# Substitutions in an antibody Fv against a nuclear transport factor 2 family protein

The target is a nuclear transport factor 2 family protein from a Geodermatophilaceae bacterium.

Target sequence: MSTPLDLIVAWHDAVRDRDLEAVAGLVHSDVEVGGPKGSGHGVDLIREWVQTSGIGLEIESFLQRGLTFVVGQEATWPDPDAAGGRTQPVAVASVFVVQGARISKILRFDEAEAALEAAGFRSTPN

Starting Fv, with each chain numbered sequentially: VH: EVQLLESGGGLVQPGGSLRLSCAASGFTFSEAAMSWVRQAPGKGLEWVSAIKFRRGRIYYADSVKGRFTISRDNSKNTLYLQMNSLRAEDTAVYYCAKEPLSYEDPDFWGQGTLVTVSS VL: DIQMTQSPSSLSASVGDRVTITCRASQSVGKNLNWYQQKPGKAPKLLIYAADILQSGVPSRFSGSGSGTDFTLTISSLQPEDFATYYCQQLKYAPRTFGQGTKVEIK

The predicted pose of the binder on its target:
């Protein structure tokens, strides 16, 4: 049986491979999805976002509290002018929540601190 | 408590090879991004190489690309740096570091191991 | 690669002085910038992360500011233990490059 972390890793692999059936199959039908364009619910939103954005995501590291993960990632996008056809990697972060052996929430952020705040992982304010 | 302990430094002639090790404890090693940073005597910090989550993406500074190889053995909680074709400019203290994700995941540095490349 | 340029490369100061060190990135890194202190023979120690957030256990005389390309580390009243070399590091783009360092020496 796959662990919650294994589901998150498999999802990243599916995005890398542009395997939209796997991307959809690893999430709940009403998965919450958030990004720069706002947030919504539904597996069709995540499928469309992955397809149209062309985003590539590599896991750098993560923090886990229960079934909630803050995942540090490097993001790339298609760039026909770049060597290799993709942008230079840039550090981003996402909140993943796993529920019932499927991913129920995927929220993307430009910075790790925003992801930590959204996940409720901040333990000590300054 | 996080501990990082580098070893394998020493004196080597130009063109020679060394393998650095970094023994890690106090965290789940396979889940962390790890890096090597060096500092030549009297000089600043220079990032050398990094290896991400599990066996994720590997990065090298241009100055070492093709000569150095970073690797990790998650079963032994150990990070490695294989250094080949060493040059005088590779003389430095080499630090192993656990890379931070955020302020809730503070970065940790080992004490460093000295590599001296001299004839 | 993103170049990080620190200014000045070194400075001499007396206990009690206000010290300001700047760091400029060759392109915007947002707030993805750390400041480190390094004393001779020791590993670097994180002082400031996210450009302006003080690491736990670091004295309040240290502060950081800036975003984008221009950043400042300030020591409001220099203490004897603050004589060290200071480095900035950007964390937005791989490789995560450092500035060349600023050595703060006793006058």
């Amino acid at each position: 049986m796959s662990t919650p972390l294994d589901l998150i890793v498999a999802w990243h692999d599916a995005v890398r491979d542009r395997d939209l059936e796997a991307v959809a199959g690893l999430v709940h039908s009403d998965v919450e999805v958030g990004g720069p364009k706002g947030s919504g619910h539904g597996v069709d939103l995540i499928r469309e976002w992955v397809q149209t954005s062309g985003i590539g995501l590599e896991i750098e590291s993560f923090l886990q509290r229960g079934l909630t993960f803050v995942v540090g990632q490097e993001a790339t996008w298609p760039d026909p002018d770049a060597a290799g056809g993709r942008t230079q990697p840039v550090a981003v972060a996402s909140v993943f929540v796993v529920q019932g052996a499927r991913i129920s929430k995927i929220l993307r952020f430009d910075e790790a601190e925003a992801a930590l705040e959204a996940a409720g992982f901040r333990s000590t304010p300054n | 408590e996080v501990q990082l302990l580098e070893s394998g430094g020493g004196l080597v002639q130009p063109g020679g090879s060394l393998r650095l090790s970094c023994a890690a404890s106090g965290f789940t090693f396979s889940e962390a991004a790890m890096s090597w940073v060096r500092q030549a005597p009297g000089k600043g910090l220079e990032w050398v190489s990094a290896i991400k989550f599990r066996r994720g993406r590997i990065y090298y500074a241009d100055s070492v690309k093709g000569r150095f190889t970073i690797s990790r053995d998650n079963s032994k909680n150990t990070l490695y740096l294989q250094m080949n074709s060493l040059r005088a400019e590779d003389t430095a203290v080499y630090y192993c570091a656990k890379e931070p994700l955020s302020y809730e995941d503070p970065d940790f540095w080992g004490q460093g191991t000295l590599v001296t490349v001299s004839s | 690669d993103i170049q990080m340029t620190q200014s000045p490369s070194s400075l001499s100061a007396s206990v009690g002085d206000r010290v300001t060190i700047t760091c400029r990135a060759s392109q915007s890194v947002g707030k993805n910038l750390n400041w480190y202190q390094q004393k001779p023979g020791k590993a670097p120690k994180l002082l400031i992360y996210a450009a302006d957030i003080l690491q736990s256990g670091v004295p309040s005389r240290f502060s950081g500011s800036g975003s984008g390309t221009d950043f400042t580390l300030t020591i409001s009243s220099l203490q004897p233990e603050d004589f060290a070399t200071y480095y900035c590091q950007q964390l937005k783009y791989a490789p995560r490059t450092f500035g060349q360092g600023t050595k703060v020496e006793i006058k």

All structures and binding effects here are model predictions, and experiments might show otherwise.

1. VH E31D/Y103N with VL A94P ranks higher than the starting Fv and becomes the working design. In CDR-H3, VH Y103 lies against target E113 and R122, whereas the smaller asparagine hydrogen-bonds to target S123. VL P94 exchanges a backbone hydrogen bond to target Q88 for packing against target P89, and VH D31 keeps the contact with target F62. VH R54 loses its salt bridge to target D6. No single substitution can be credited with the gain.

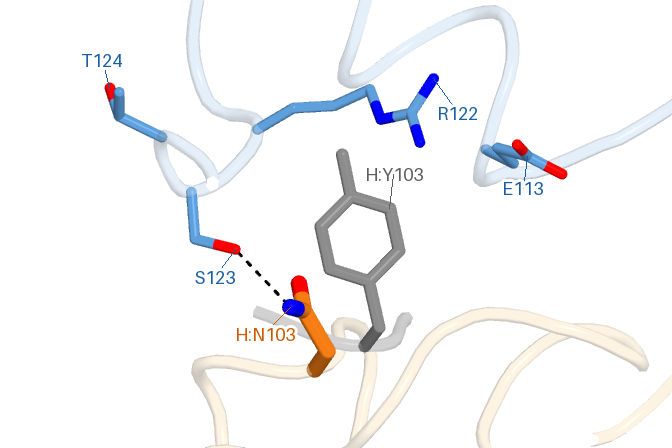
VH Y103N beside target E113, R122, S123 and T124, with the old side chain gray, the new one orange and target residues blue. Only one of the repeated predictions is pictured each time, with dashes for its possible hydrogen bonds; some don't hold up in repeat predictions, and the text doesn't count them.

2. With VH E104D and VL Y49N, predicted affinity falls, and the working design stands. VH E104 rests on target S123, but aspartate, one carbon shorter, only grazes target F121, R122 and S123. The neighbouring VH N103 loses its hydrogen bond, and framework position VL 49 loses a marginal contact with target A112. Reduced reach at either site may be responsible.

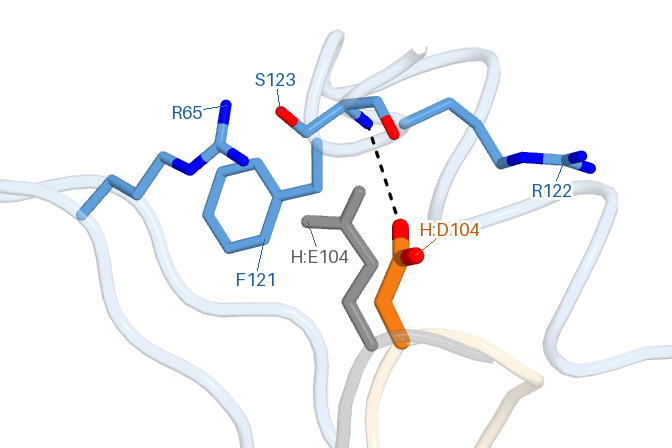
VH E104D with target R65, F121, R122 and S123.

3. VH L101E/E104H with VL G30R is a far poorer predicted binder and is dropped. In the working design, VH L101 sits against target F62 and L63, VH E104 meets target S123, and VL G30 skims target E111. The mutant cannot be placed reliably, so its contacts are unknown. A carboxylate facing two hydrophobic residues is a plausible cause, although the other substitutions may contribute.

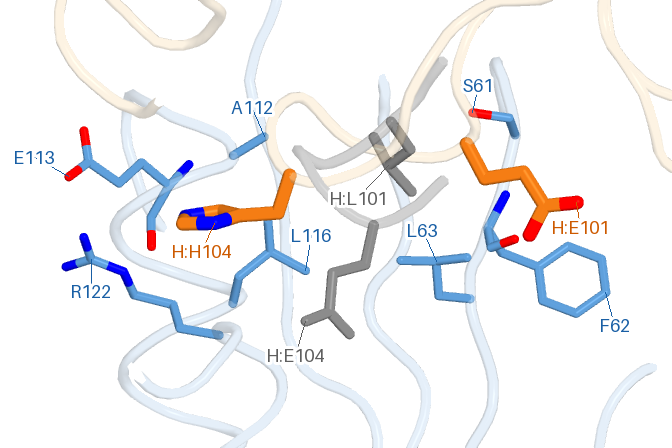
VH L101E/E104H, overlaid on the working design's pose, near target F62, L63, L116 and R122.

4. VL K92Y alone ranks far lower and is not kept. The CDR-L3 lysine lies along target V90, pairs its backbone with that of target A91, and makes further hydrogen bonds to the backbone of target A91 and D110. With tyrosine, no dependable binding mode emerges. Lysine's flexible chain and terminal amine suit backbone carbonyls, an arrangement that a rigid, bulky ring probably cannot reproduce.

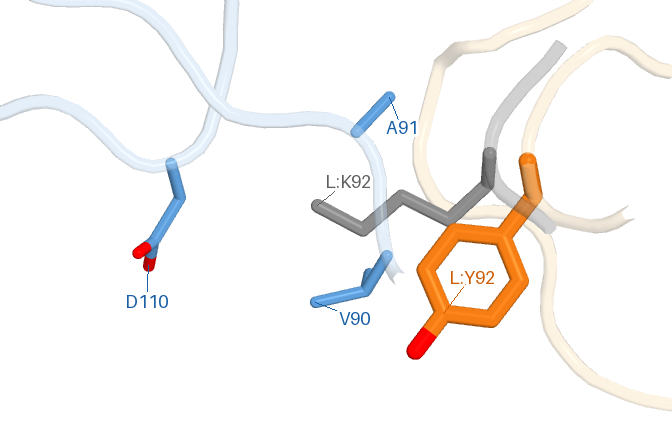
VL K92Y, overlaid on the working design's pose, with target V90, A91 and D110.

5. Predicted affinity rises with VH E104Q, which joins the working design. Where glutamate leans on target S123, glutamine hydrogen-bonds to target R65 and to the backbone of target F121 and R122. The two side chains are similar in size, but the amide can donate hydrogen bonds as well as accept them. This likely accounts for the gain, which comes despite the loss of the bond between VH N103 and target S123.

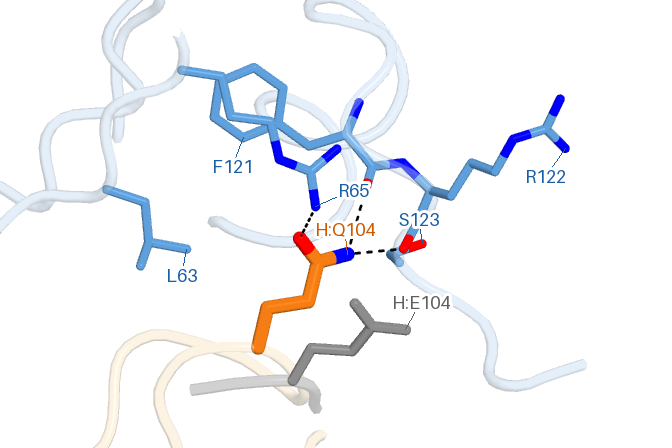
VH E104Q among target L63, R65, F121, R122 and S123.

6. VH F53Y/N103E is far inferior by the score and is discarded. VH F53, in CDR-H2, nestles among target L5, V9, I59, E60 and F62 and shares a backbone hydrogen bond with that E60. VH N103 only brushes target E113, S123 and T124. The mutant's placement is too uncertain to assign contacts. Burying a hydroxyl in a largely nonpolar site could be costly, as could bringing an acid near target E113.

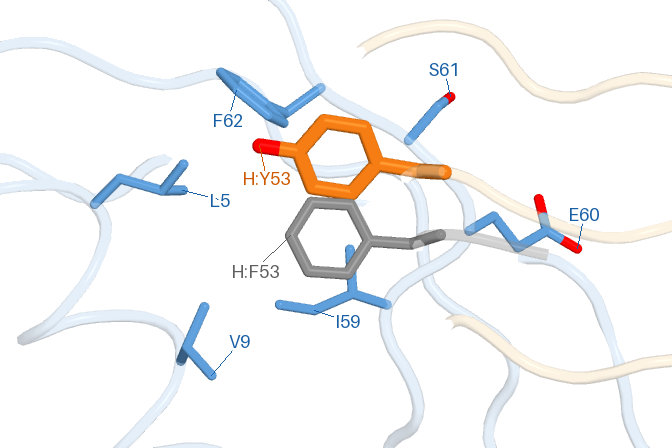
VH F53Y, overlaid on the working design's pose, with target L5, V9, I59, E60 and F62.

7. VH R55T leaves predicted affinity essentially unchanged, and the working design retains arginine. Neither residue makes a persistent contact with the target, which fits the neutral result. Elsewhere, VH Q104 gains a contact with target S123, while VH F53 loses one with target L5.

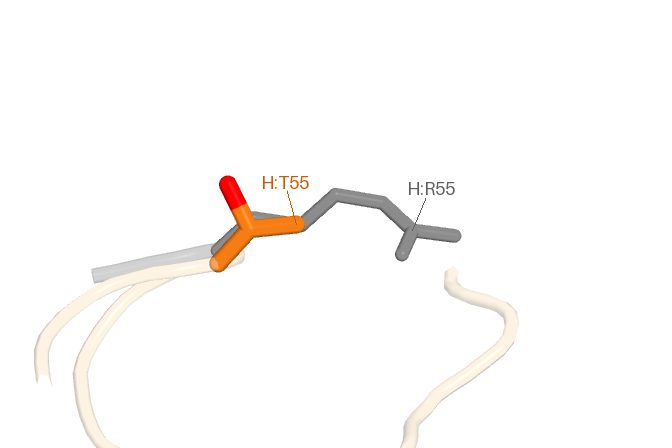
VH R55T, with no target residue near enough to be drawn.

8. VH Q104L with VL G30S is a better predicted binder and becomes the working design. Leucine gives up glutamine's hydrogen bonds to target R65, F121 and R122 and instead packs against that phenylalanine. VL 30 remains at the fringe of target E111 as either glycine or serine. The contacts suggest that hydrophobic packing more than repays the lost polar bonds, but a contribution from the serine cannot be excluded.

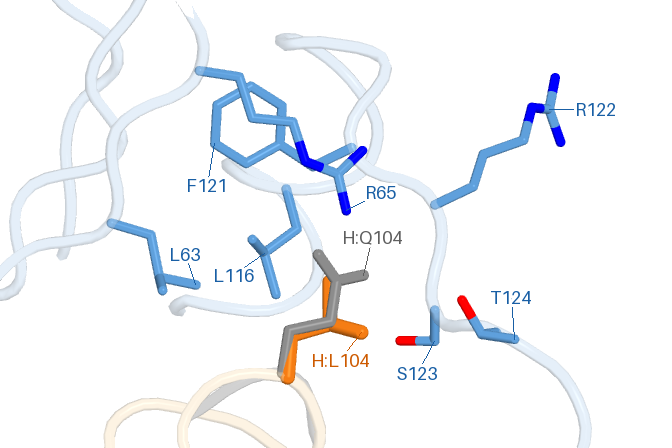
VH Q104L near target L63, R65, L116, F121 and R122.

9. Predicted affinity decreases sharply with VH D31P/Y59T and VL A50L, so none is adopted. VH P31 loses the contact with target F62, and VH T59 loses tyrosine's hydrogen bond and packing with target E74. VL 50 moves from target E113 to target L63 as the Fv shifts. VH F53 loses its backbone bond to target E60 and its contact with target F62. VH R54 gains a salt bridge to target D13, but VH R55 approaches the like-charged target R16. The new arrangement apparently fails to replace what is lost.

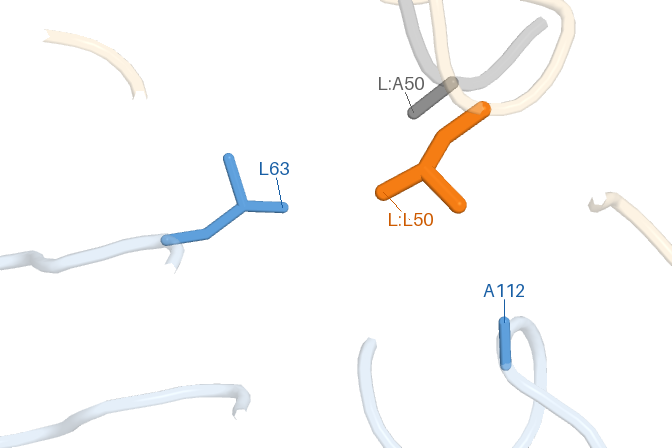
VL A50L with target L63 and A112, the previous binder overlaid on the new pose.

10. VH L104P with VL N32Q ranks lower, leaving the working design as it is. Proline lacks leucine's contact with target F121. VL Q32 reaches further than asparagine, settling against target E111 and bonding to the backbone of target A91, while VL K92 loses hydrogen bonds to target A91 and D110. The glutamine may therefore compete with the lysine. VH L101 also rearranges, trading its packing against target F62 for backbone hydrogen bonds with target S61 and F62 and a contact with target A112.

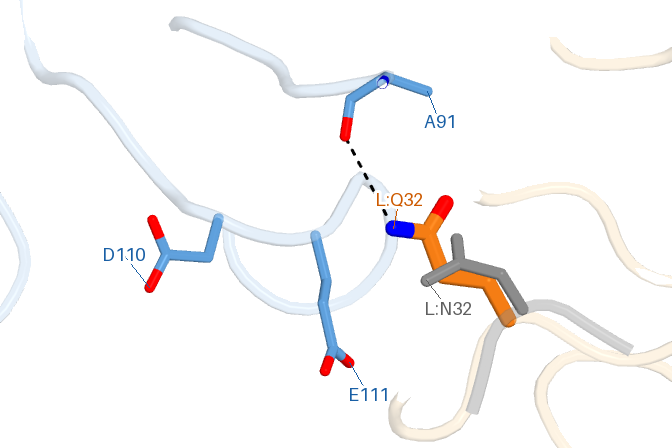
VL N32Q with target A91, D110 and E111.

11. For VH L101F/N103E with VL Y93L, predicted affinity falls steeply, and the mutant is set aside. VH F101 keeps leucine's partners and adds target S61, V70, G72 and A112, while VH 103, previously unengaged, forms a salt bridge with target R122. However, VL 93 and VL K92 both lose contact with target V90, and the lysine's backbone pairing with target A91 breaks. The salt bridge from VH K52 to target E74 also disappears. These losses may outweigh the gains in CDR-H3.

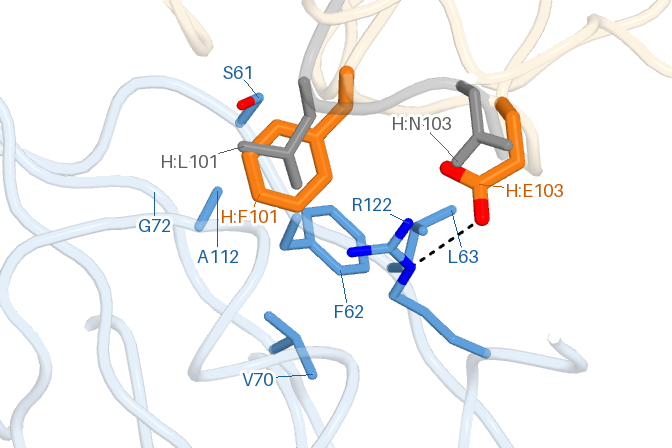
VH L101F/N103E with target S61, F62, L63, V70, G72, A112 and R122.

12. VH L104V with VL Y49K/L91Y is far inferior by the score and is not carried forward. The shorter valine no longer reaches target F121. VL K49 has only slight contact with target E113 despite their opposite charges, whereas tyrosine rests against it. VL 91 stays marginal to target A91. Although CDR-H3 gains some packing, the salt bridges from VH K52 to target E74 and from VL R96 to target E60 are lost, which probably adds to the decline.

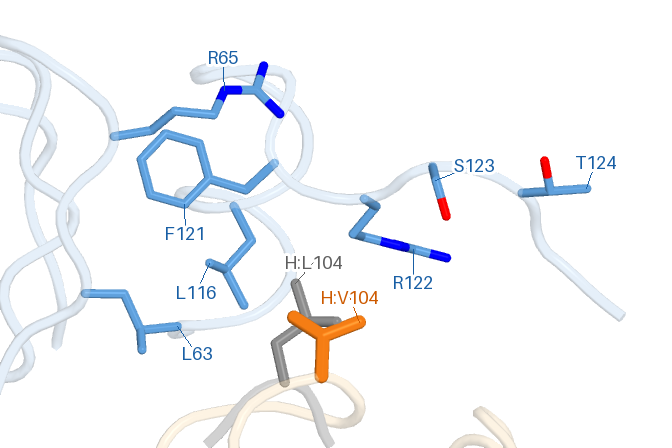
VH L104V near target L63, R65, L116 and F121.

13. VH A32P/S102D with VL I53Q ranks far lower, and the working design is retained. Beforehand, VH A32 lightly touches target E60, VH S102 skirts target L63 and L116, and VL I53 lies against target E113. The mutant yields no trustworthy complex, so contacts cannot explain the result. Proline may distort CDR-H1, or aspartate may be poorly tolerated beside two leucines.

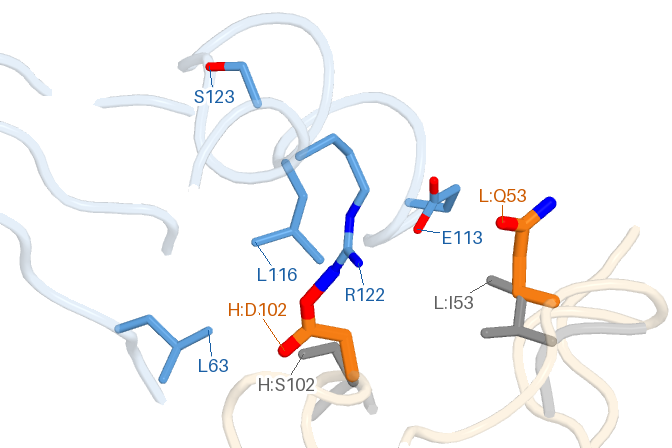
VH S102D and VL I53Q, overlaid on the working design's pose, with target L63, E113, L116, R122 and S123.

14. VH Y59D/L104Y is a much poorer predicted binder and is dropped. VH Y104 spreads across target L63, L116, F121, R122 and S123 and hydrogen-bonds to the backbone of target F121. VH D59, however, replaces tyrosine's hydrogen bond and packing at target E74 with a nearby negative charge. The Fv shifts, VH K52 loses its salt bridge to target E60, and VH L101 leaves target F62. Charge repulsion is a likely cause, though the bulk of VH Y104 may also displace the Fv.

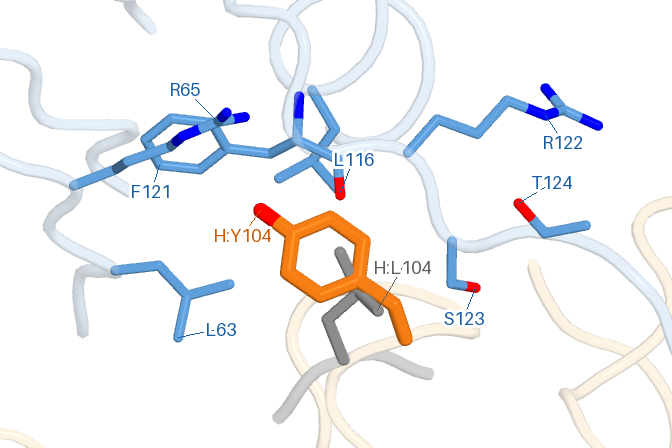
VH L104Y among target L63, L116, F121, R122 and S123.

Mutant 8 is the best design overall. It carries VH E31D/Y103N/E104L and VL G30S/A94P, ranks far higher than the starting Fv, and has a confidently predicted interface.

Final Fv: VH: EVQLLESGGGLVQPGGSLRLSCAASGFTFSDAAMSWVRQAPGKGLEWVSAIKFRRGRIYYADSVKGRFTISRDNSKNTLYLQMNSLRAEDTAVYYCAKEPLSNLDPDFWGQGTLVTVSS VL: DIQMTQSPSSLSASVGDRVTITCRASQSVSKNLNWYQQKPGKAPKLLIYAADILQSGVPSRFSGSGSGTDFTLTISSLQPEDFATYYCQQLKYPPRTFGQGTKVEIK

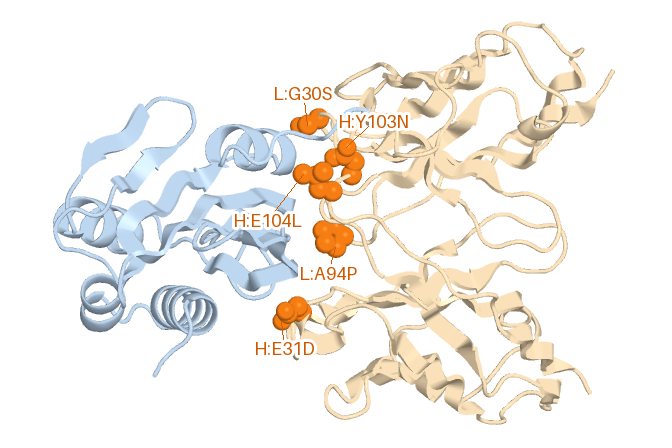
The final complex, with the target pale blue, the binder pale orange and side chains that differ from the start as orange spheres.

The predictions favor a binder that covers this target's hydrophobic residues and complements the acids beside them. Phenylalanine at VH 53 occupies the patch formed by target L5, V9, I59 and F62, and leucine at VH 101 covers target F62 and L63. At VH 104, glutamine is preferred to glutamate, and leucine against target F121 appears better still. Positive side chains at VH 52, VH 57 and VL 96 pair with target E60 or E74, supported by tyrosine at VH 59. Lysine at VL 92 engages the target backbone at A91 and D110, while VL Y49, A50 and I53 lie against target E113.

The clearest substitution to avoid is tyrosine at VL 92. Less certainly, because they occur only in combinations, the predictions disfavor acids at VH 59 and VH 101 to 103, a hydroxyl on the VH 53 ring, and short side chains or proline at VH 104. Extra CDR-H3 contacts bring no net predicted benefit when the salt bridges to target E60 and E74 or the bonds made by VL K92 are disrupted.